Substitutions in a nanobody against the La domain of LHP1

The target is the HTH La-type RNA-binding domain of LHP1 from Cryptococcus neoformans var. grubii serotype A.

Target sequence: VPNLDPLRFYVLGQVEYYFSMQNLAMDFFLRQQMDSEGWIDIAMIASFNRIKSLTPETSIVRECMILSNYLEVREDKVRLSGAESHRWVLP

Starting nanobody, numbered sequentially along the chain: QLQLVESGGGLVQAGGSLRLSCTASGSFFNMGWFRQGPGKEREFVAYILRPGGSLYYADSVKGRFTISRDNAKNTLYLQMNSLKSEDTAVYYCAALEPIFSPKFVWGKGTRVTVSS

Here is the predicted structure of the unmutated complex.
Amino acid sequence: VPNLDPLRFYVLGQVEYYFSMQNLAMDFFLRQQMDSEGWIDIAMIASFNRIKSLTPETSIVRECMILSNYLEVREDKVRLSGAESHRWVLP
Amino acid sequence: QLQLVESGGGLVQAGGSLRLSCTASGSFFNMGWFRQGPGKEREFVAYILRPGGSLYYADSVKGRFTISRDNAKNTLYLQMNSLKSEDTAVYYCAALEPIFSPKFVWGKGTRVTVSS
Repeated sequence: VPNLDPLRFYVLGQVEYYFSMQNLAMDFFLRQQMDSEGWIDIAMIASFNRIKSLTPETSIVRECMILSNYLEVREDKVRLSGAESHRWVLP
Repeated sequence: QLQLVESGGGLVQAGGSLRLSCTASGSFFNMGWFRQGPGKEREFVAYILRPGGSLYYADSVKGRFTISRDNAKNTLYLQMNSLKSEDTAVYYCAALEPIFSPKFVWGKGTRVTVSS
């Protein structure tokens, strides 16, 4: 990955935590934000207090998500990549 | 008060190896290594998210350095192999507190000098 400053590492770690199995198993609010294909608006993630305290710039959050090995970004939306993309969508 | 203490730095010939350690006074969520070479800005080296989480490496060290952590000992490691002169730097451990602060905690650093 490119040279990341500590802020971007914090953002990257935090967004990957939100999409971790540990979090998603218990985070029904986040799962409720998923569409039928598993997509969530990046702006929704960027509005979380923990993320807002790190940066007001949604573009920085998006940049960090693109770097993740586990997330897929399309336009203004994010989801788990690959086989996991639909796993946590609510019925 | 949470603290990080690095060790393992020293003088090594190019092509050699060193293992850095960083002992934390408590548990941390994310941990990583950064470095600052002469006349350069501090740069990312390797990062490990939460216990069992993702590993990330700077392109300049990928394949040569290995990050790991021992959560029972609250210790982070950096195994550095095939060292080059451009790896000469002060290496800093950094960690993210688990619950209440968006702030990294930084160690004082350990110096690595790679001679040609």

Every structure and binding effect described here is computed rather than measured.

We begin with K103Y, at a binder lysine that only grazes the target's Tyr10. The variant ranks about level with the start, which remains our working design. The new Tyr103 makes a backbone hydrogen bond to Tyr10, but such a bond needs no aromatic ring, so the side chain may be adding little.

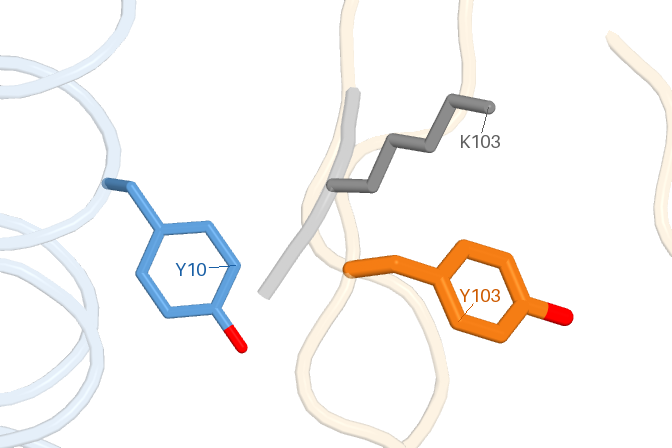
K103Y beside target Tyr10, with the old side chain in gray, the new one in orange and the target residue in blue. Each close-up shows one of several predicted models, with close polar atoms joined by dashes; the description keeps to bonds found in a majority of the models.

Next is S54Q, where the binder's serine lightly touches target Glu16 and Tyr70. The ranking hardly moves, and we keep the serine. The longer glutamine rests against target Asn69 and Tyr70, while elsewhere contacts come and go; binder Ile99, for instance, loses its backbone hydrogen bond to target Arg50. The gains and losses may cancel.

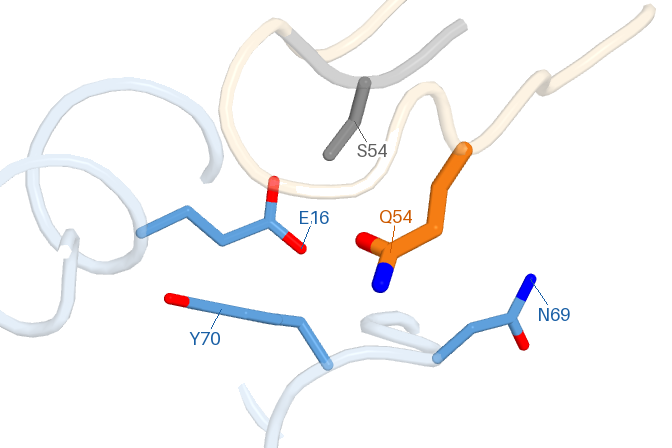
S54Q with target Glu16, Asn69 and Tyr70.

Now take R50S and K103Y together. The binder's own Arg50 brushes target Ser20, as Lys103 does target Tyr10. This pair ranks better and becomes the working design. Ser50 has no lasting contact, Tyr103 skims target Tyr10 and Arg50, and binder Tyr47 gains a hydrogen bond to target Glu16. Since K103Y alone is neutral, R50S seems to matter, by itself or with the tyrosine. Perhaps removing a long side chain lets its neighbours settle.

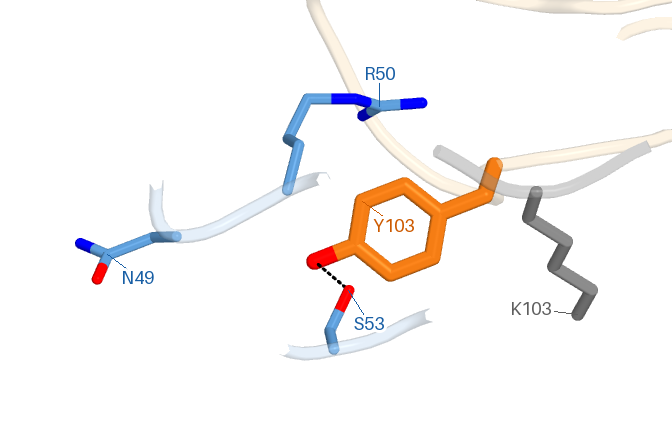
K103Y with target Asn49, Arg50 and Ser53, the old binder laid onto the new pose.

Y103P replaces that tyrosine, with its faint contacts to target Tyr10 and Arg50. The prediction is essentially unchanged, so Tyr103 stays. Proline lies against target Arg50, and binder Pro98 reaches target Gln14. That such different residues do equally well suggests a tolerant position.

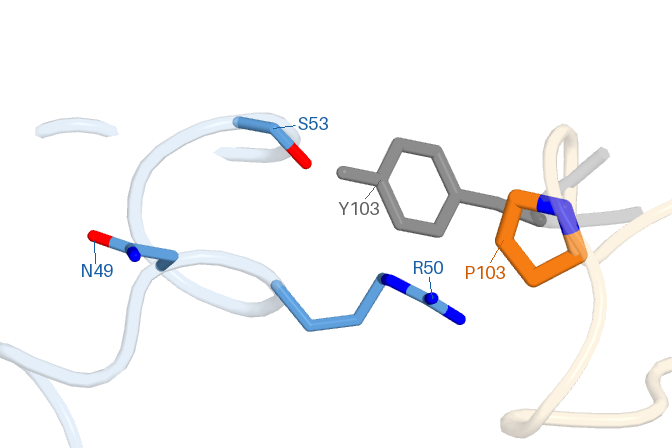
Y103P with target Asn49, Arg50 and Ser53.

The next variant combines L96Y and F100D. Binder Leu96 sits against target Tyr10 and Gly13, while Phe100 has no regular partner on the target. Together they are expected neither to help nor to hurt, and the pair is set aside. Tyr96 keeps the leucine's contacts and adds packing and a hydrogen bond with target Gln14, and Asp100 makes a backbone hydrogen bond to target Arg50. This variant alone cannot tell us whether both substitutions are neutral or one offsets the other.

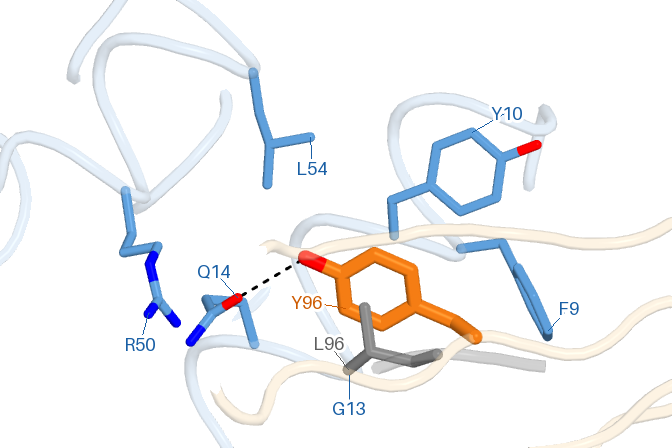
L96Y with target Phe9, Tyr10, Gly13, Gln14, Arg50 and Leu54.

E97D shortens a binder glutamate that just reaches target Arg50. It ranks much the same, and Glu97 is retained. Both Asp97 and binder Ser101 form backbone hydrogen bonds to that arginine, but binder Tyr47 loses its bond to target Glu16. With the charge preserved, this looks like an even trade.

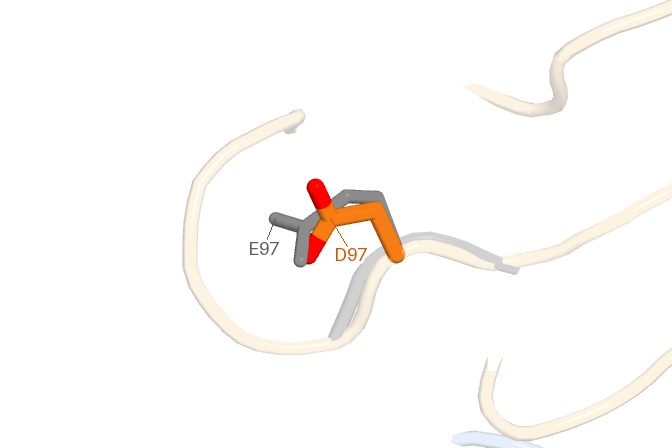
E97D, with no target residue close enough to be drawn.

With A94W we change a binder alanine in marginal contact with target Phe9. The result is probably a predicted loss, and we keep the alanine. Tryptophan finds no stable contact of its own, while binder Phe34 and Tyr47 come away from target Pro6 and Phe9, respectively. The large ring may be disturbing the aromatic packing around it.

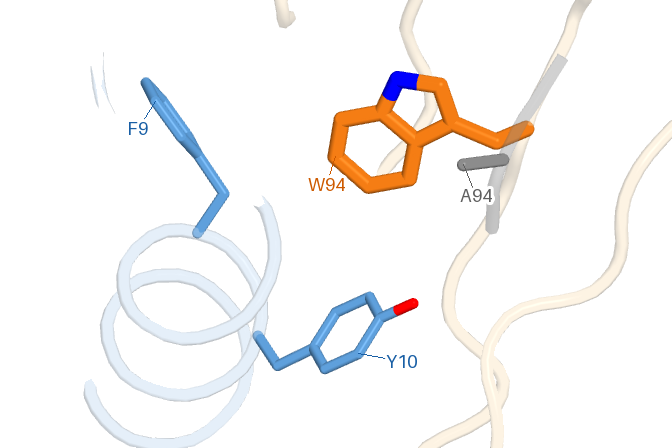
A94W with target Phe9 and Tyr10.

One position along, A95L alters a binder alanine that makes no consistent contact with the target. It ranks worse and is dropped. Leucine does not engage the target either, yet binder Phe29 loses target Glu16 and Ser20, and binder Tyr47 loses target Leu12, although other contacts appear. The effect is presumably indirect, with added bulk shifting the nanobody's own loops.

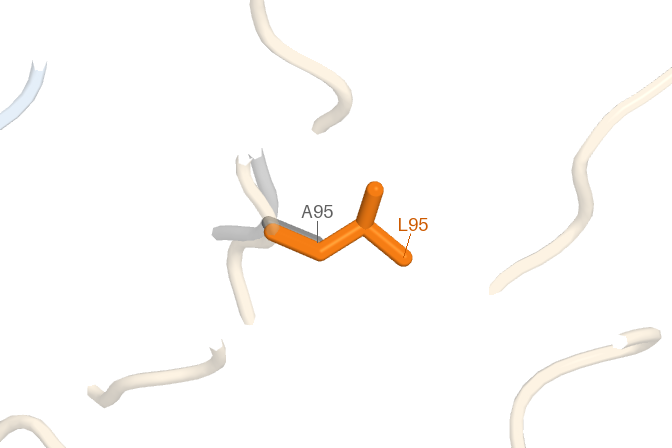
A95L, with no target residue near enough to show.

A94Y returns to the binder alanine at the edge of target Phe9. Here the predicted loss is large, and Ala94 stays. The complex cannot be modelled with confidence, so we have no new contacts to read. Taken with the tryptophan variant, it suggests that this position lacks room for an aromatic ring.

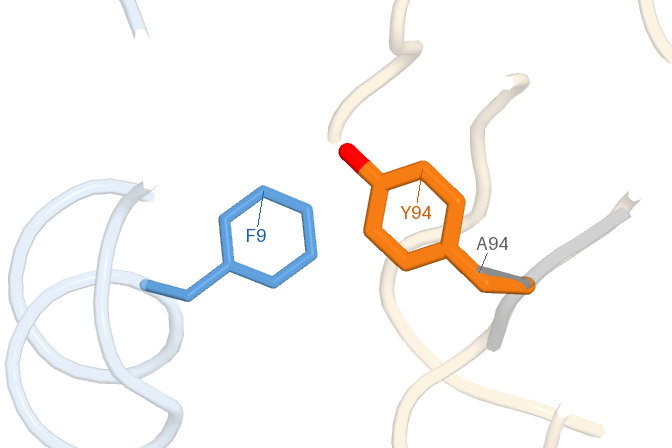
A94Y with target Phe9, the old binder laid onto the new pose.

Consider L96S with Y103S. Binder Leu96 lies on target Tyr10 and Gly13, and Tyr103 is loosely in touch with target Tyr10 and Arg50. The variant roughly ties with the working design and is not adopted. Ser96 holds on to Tyr10 but not Gly13, Ser103 makes a backbone hydrogen bond to Tyr10, and binder Ser101 and Pro102 also engage it. The loop may be rearranging enough to make up for the smaller side chains.

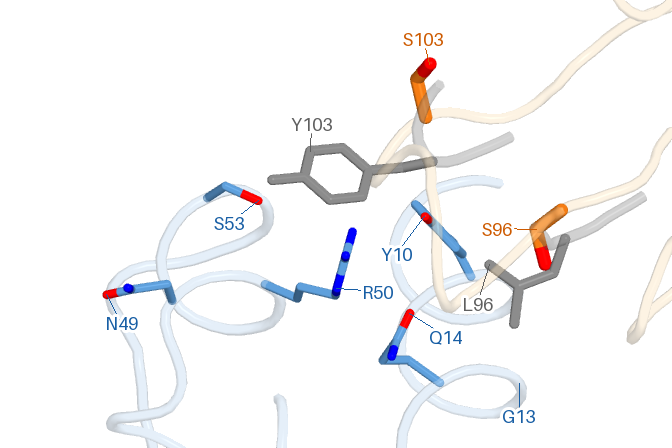
L96S and Y103S with target Tyr10, Gly13, Gln14, Asn49, Arg50 and Ser53.

S101E puts a negative charge in place of a binder serine with no persistent target contact. No real change is predicted, so the serine remains. The glutamate finds no partner either, which probably explains why its charge matters so little.

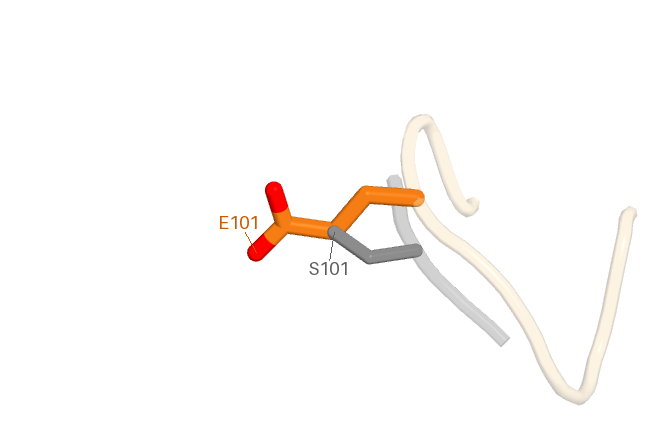
S101E, with no target residue within drawing distance.

Now comes L96Y alone, again replacing the binder leucine that rests on target Tyr10 and Gly13. It brings a predicted gain, and we carry it forward. Tyr96 covers both residues, extends to target Gln14, and hydrogen bonds to Gln14 and target Arg50. A glycine in a helix leaves space on its surface, and tyrosine plausibly fills the space at Gly13 while offering its hydroxyl to polar neighbours. The earlier pairing differs only by F100D, so that substitution appears to cancel the benefit.

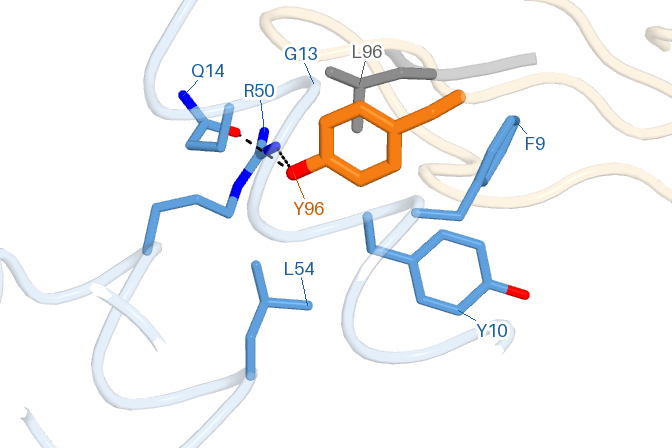
L96Y with target Phe9, Tyr10, Gly13, Gln14, Arg50 and Leu54.

G52T adds a side chain where the binder's glycine makes only a backbone hydrogen bond to target Tyr70. This variant ranks far better and takes over as the working design. Thr52 nestles against target Glu16, Ser20 and Tyr70 and hydrogen bonds to Glu16. Elsewhere, binder Phe44 and Tyr47 gain contacts with target Phe9. Threonine likely suits this partly polar patch because it carries both a hydroxyl for the carboxylate and a methyl group for packing.

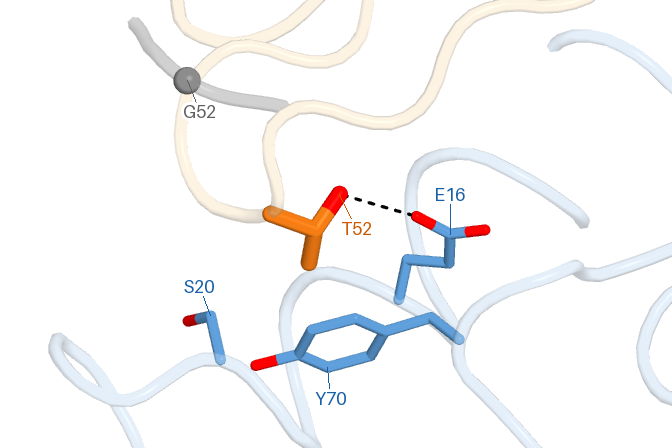
G52T with target Glu16, Ser20 and Tyr70, the old binder laid onto the new pose.

F29Y adds a hydroxyl to the binder phenylalanine that leans on target Tyr17. The substitution is expected to hurt, and Phe29 is kept. Tyr29 still meets Tyr17, but binder Tyr96 loses its packing on target Gly13 and its hydrogen bond to target Arg50. The local contact does not explain the result; accommodating the hydroxyl may displace other parts of the interface.

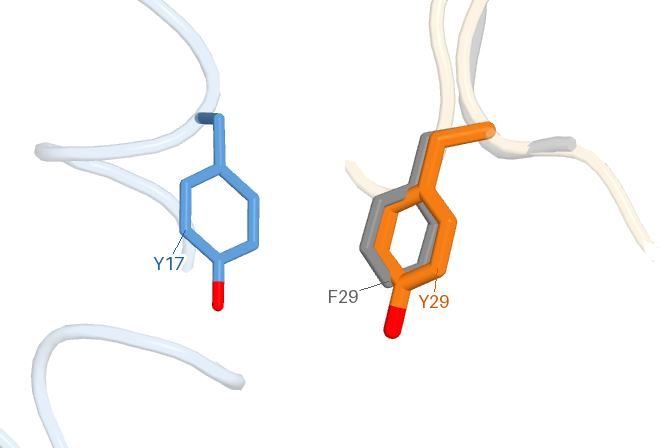
F29Y with target Tyr17.

In I99L, the binder's original isoleucine touches target Tyr17 and makes a backbone hydrogen bond to target Arg50. Leucine ranks worse, so we stay with isoleucine. The Tyr17 contact survives but the bond to Arg50 disappears, and binder Leu49 comes off target Glu16. Isoleucine branches closer to the backbone than leucine does, which may help hold the loop in a shape that can meet the arginine.

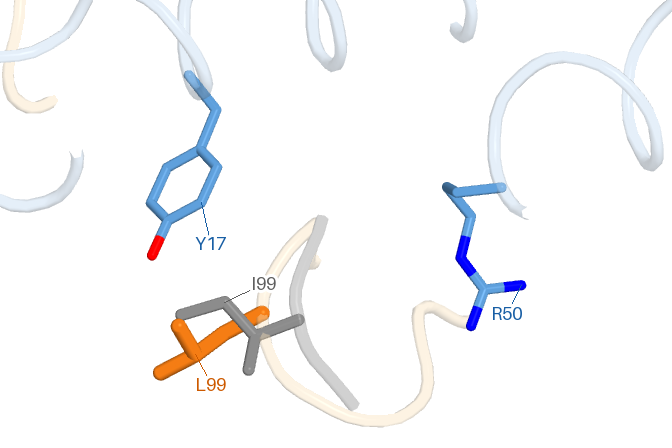
I99L with target Tyr17 and Arg50.

The best design overall carries R50S, G52T, L96Y and K103Y. It ranks far better than the start, and its interface is predicted with confidence.

Final sequence: QLQLVESGGGLVQAGGSLRLSCTASGSFFNMGWFRQGPGKEREFVAYILSPTGSLYYADSVKGRFTISRDNAKNTLYLQMNSLKSEDTAVYYCAAYEPIFSPYFVWGKGTRVTVSS

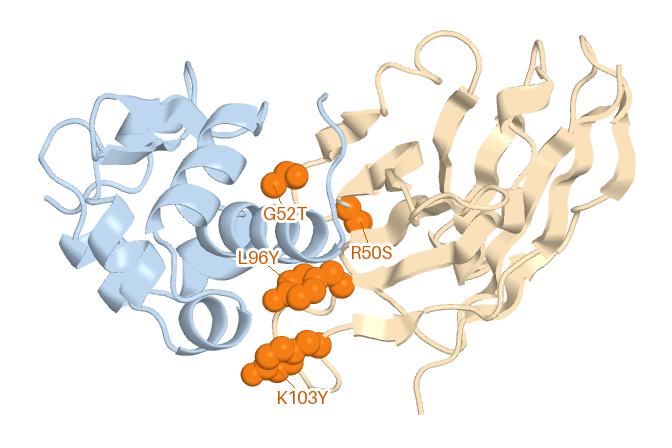
The whole final complex, with the target in pale blue, the binder in pale orange and the side chains that differ from the start as orange spheres.

So what does this target want from a binder? The predictions favor an aromatic surface over the target's N-terminal stretch and the helix that follows. Binder Phe34, Phe44 and Tyr47 gather around target Phe9, binder Phe104 and Trp106 meet target Tyr10, and binder Tyr56 reaches target Leu12, Glu16 and Asn69. These residues are never varied, so their role is inferred from contacts alone.

On that base, the predictions favor side chains that both pack and hydrogen bond: threonine at binder position 52, against target Glu16, Ser20 and Tyr70, and tyrosine at 96, over target Gly13 and bonded to Gln14 and Arg50. Beside target Tyr17, they prefer the binder's Phe29 and Ile99 even to close relatives. Serine at binder position 50 is favored in company with Tyr103, although position 103 itself seems permissive.

The things to avoid in the binder, on these predictions, are bulky replacements for Ala94 and Ala95, tyrosine at 29, leucine at 99, and aspartate at 100 alongside Tyr96.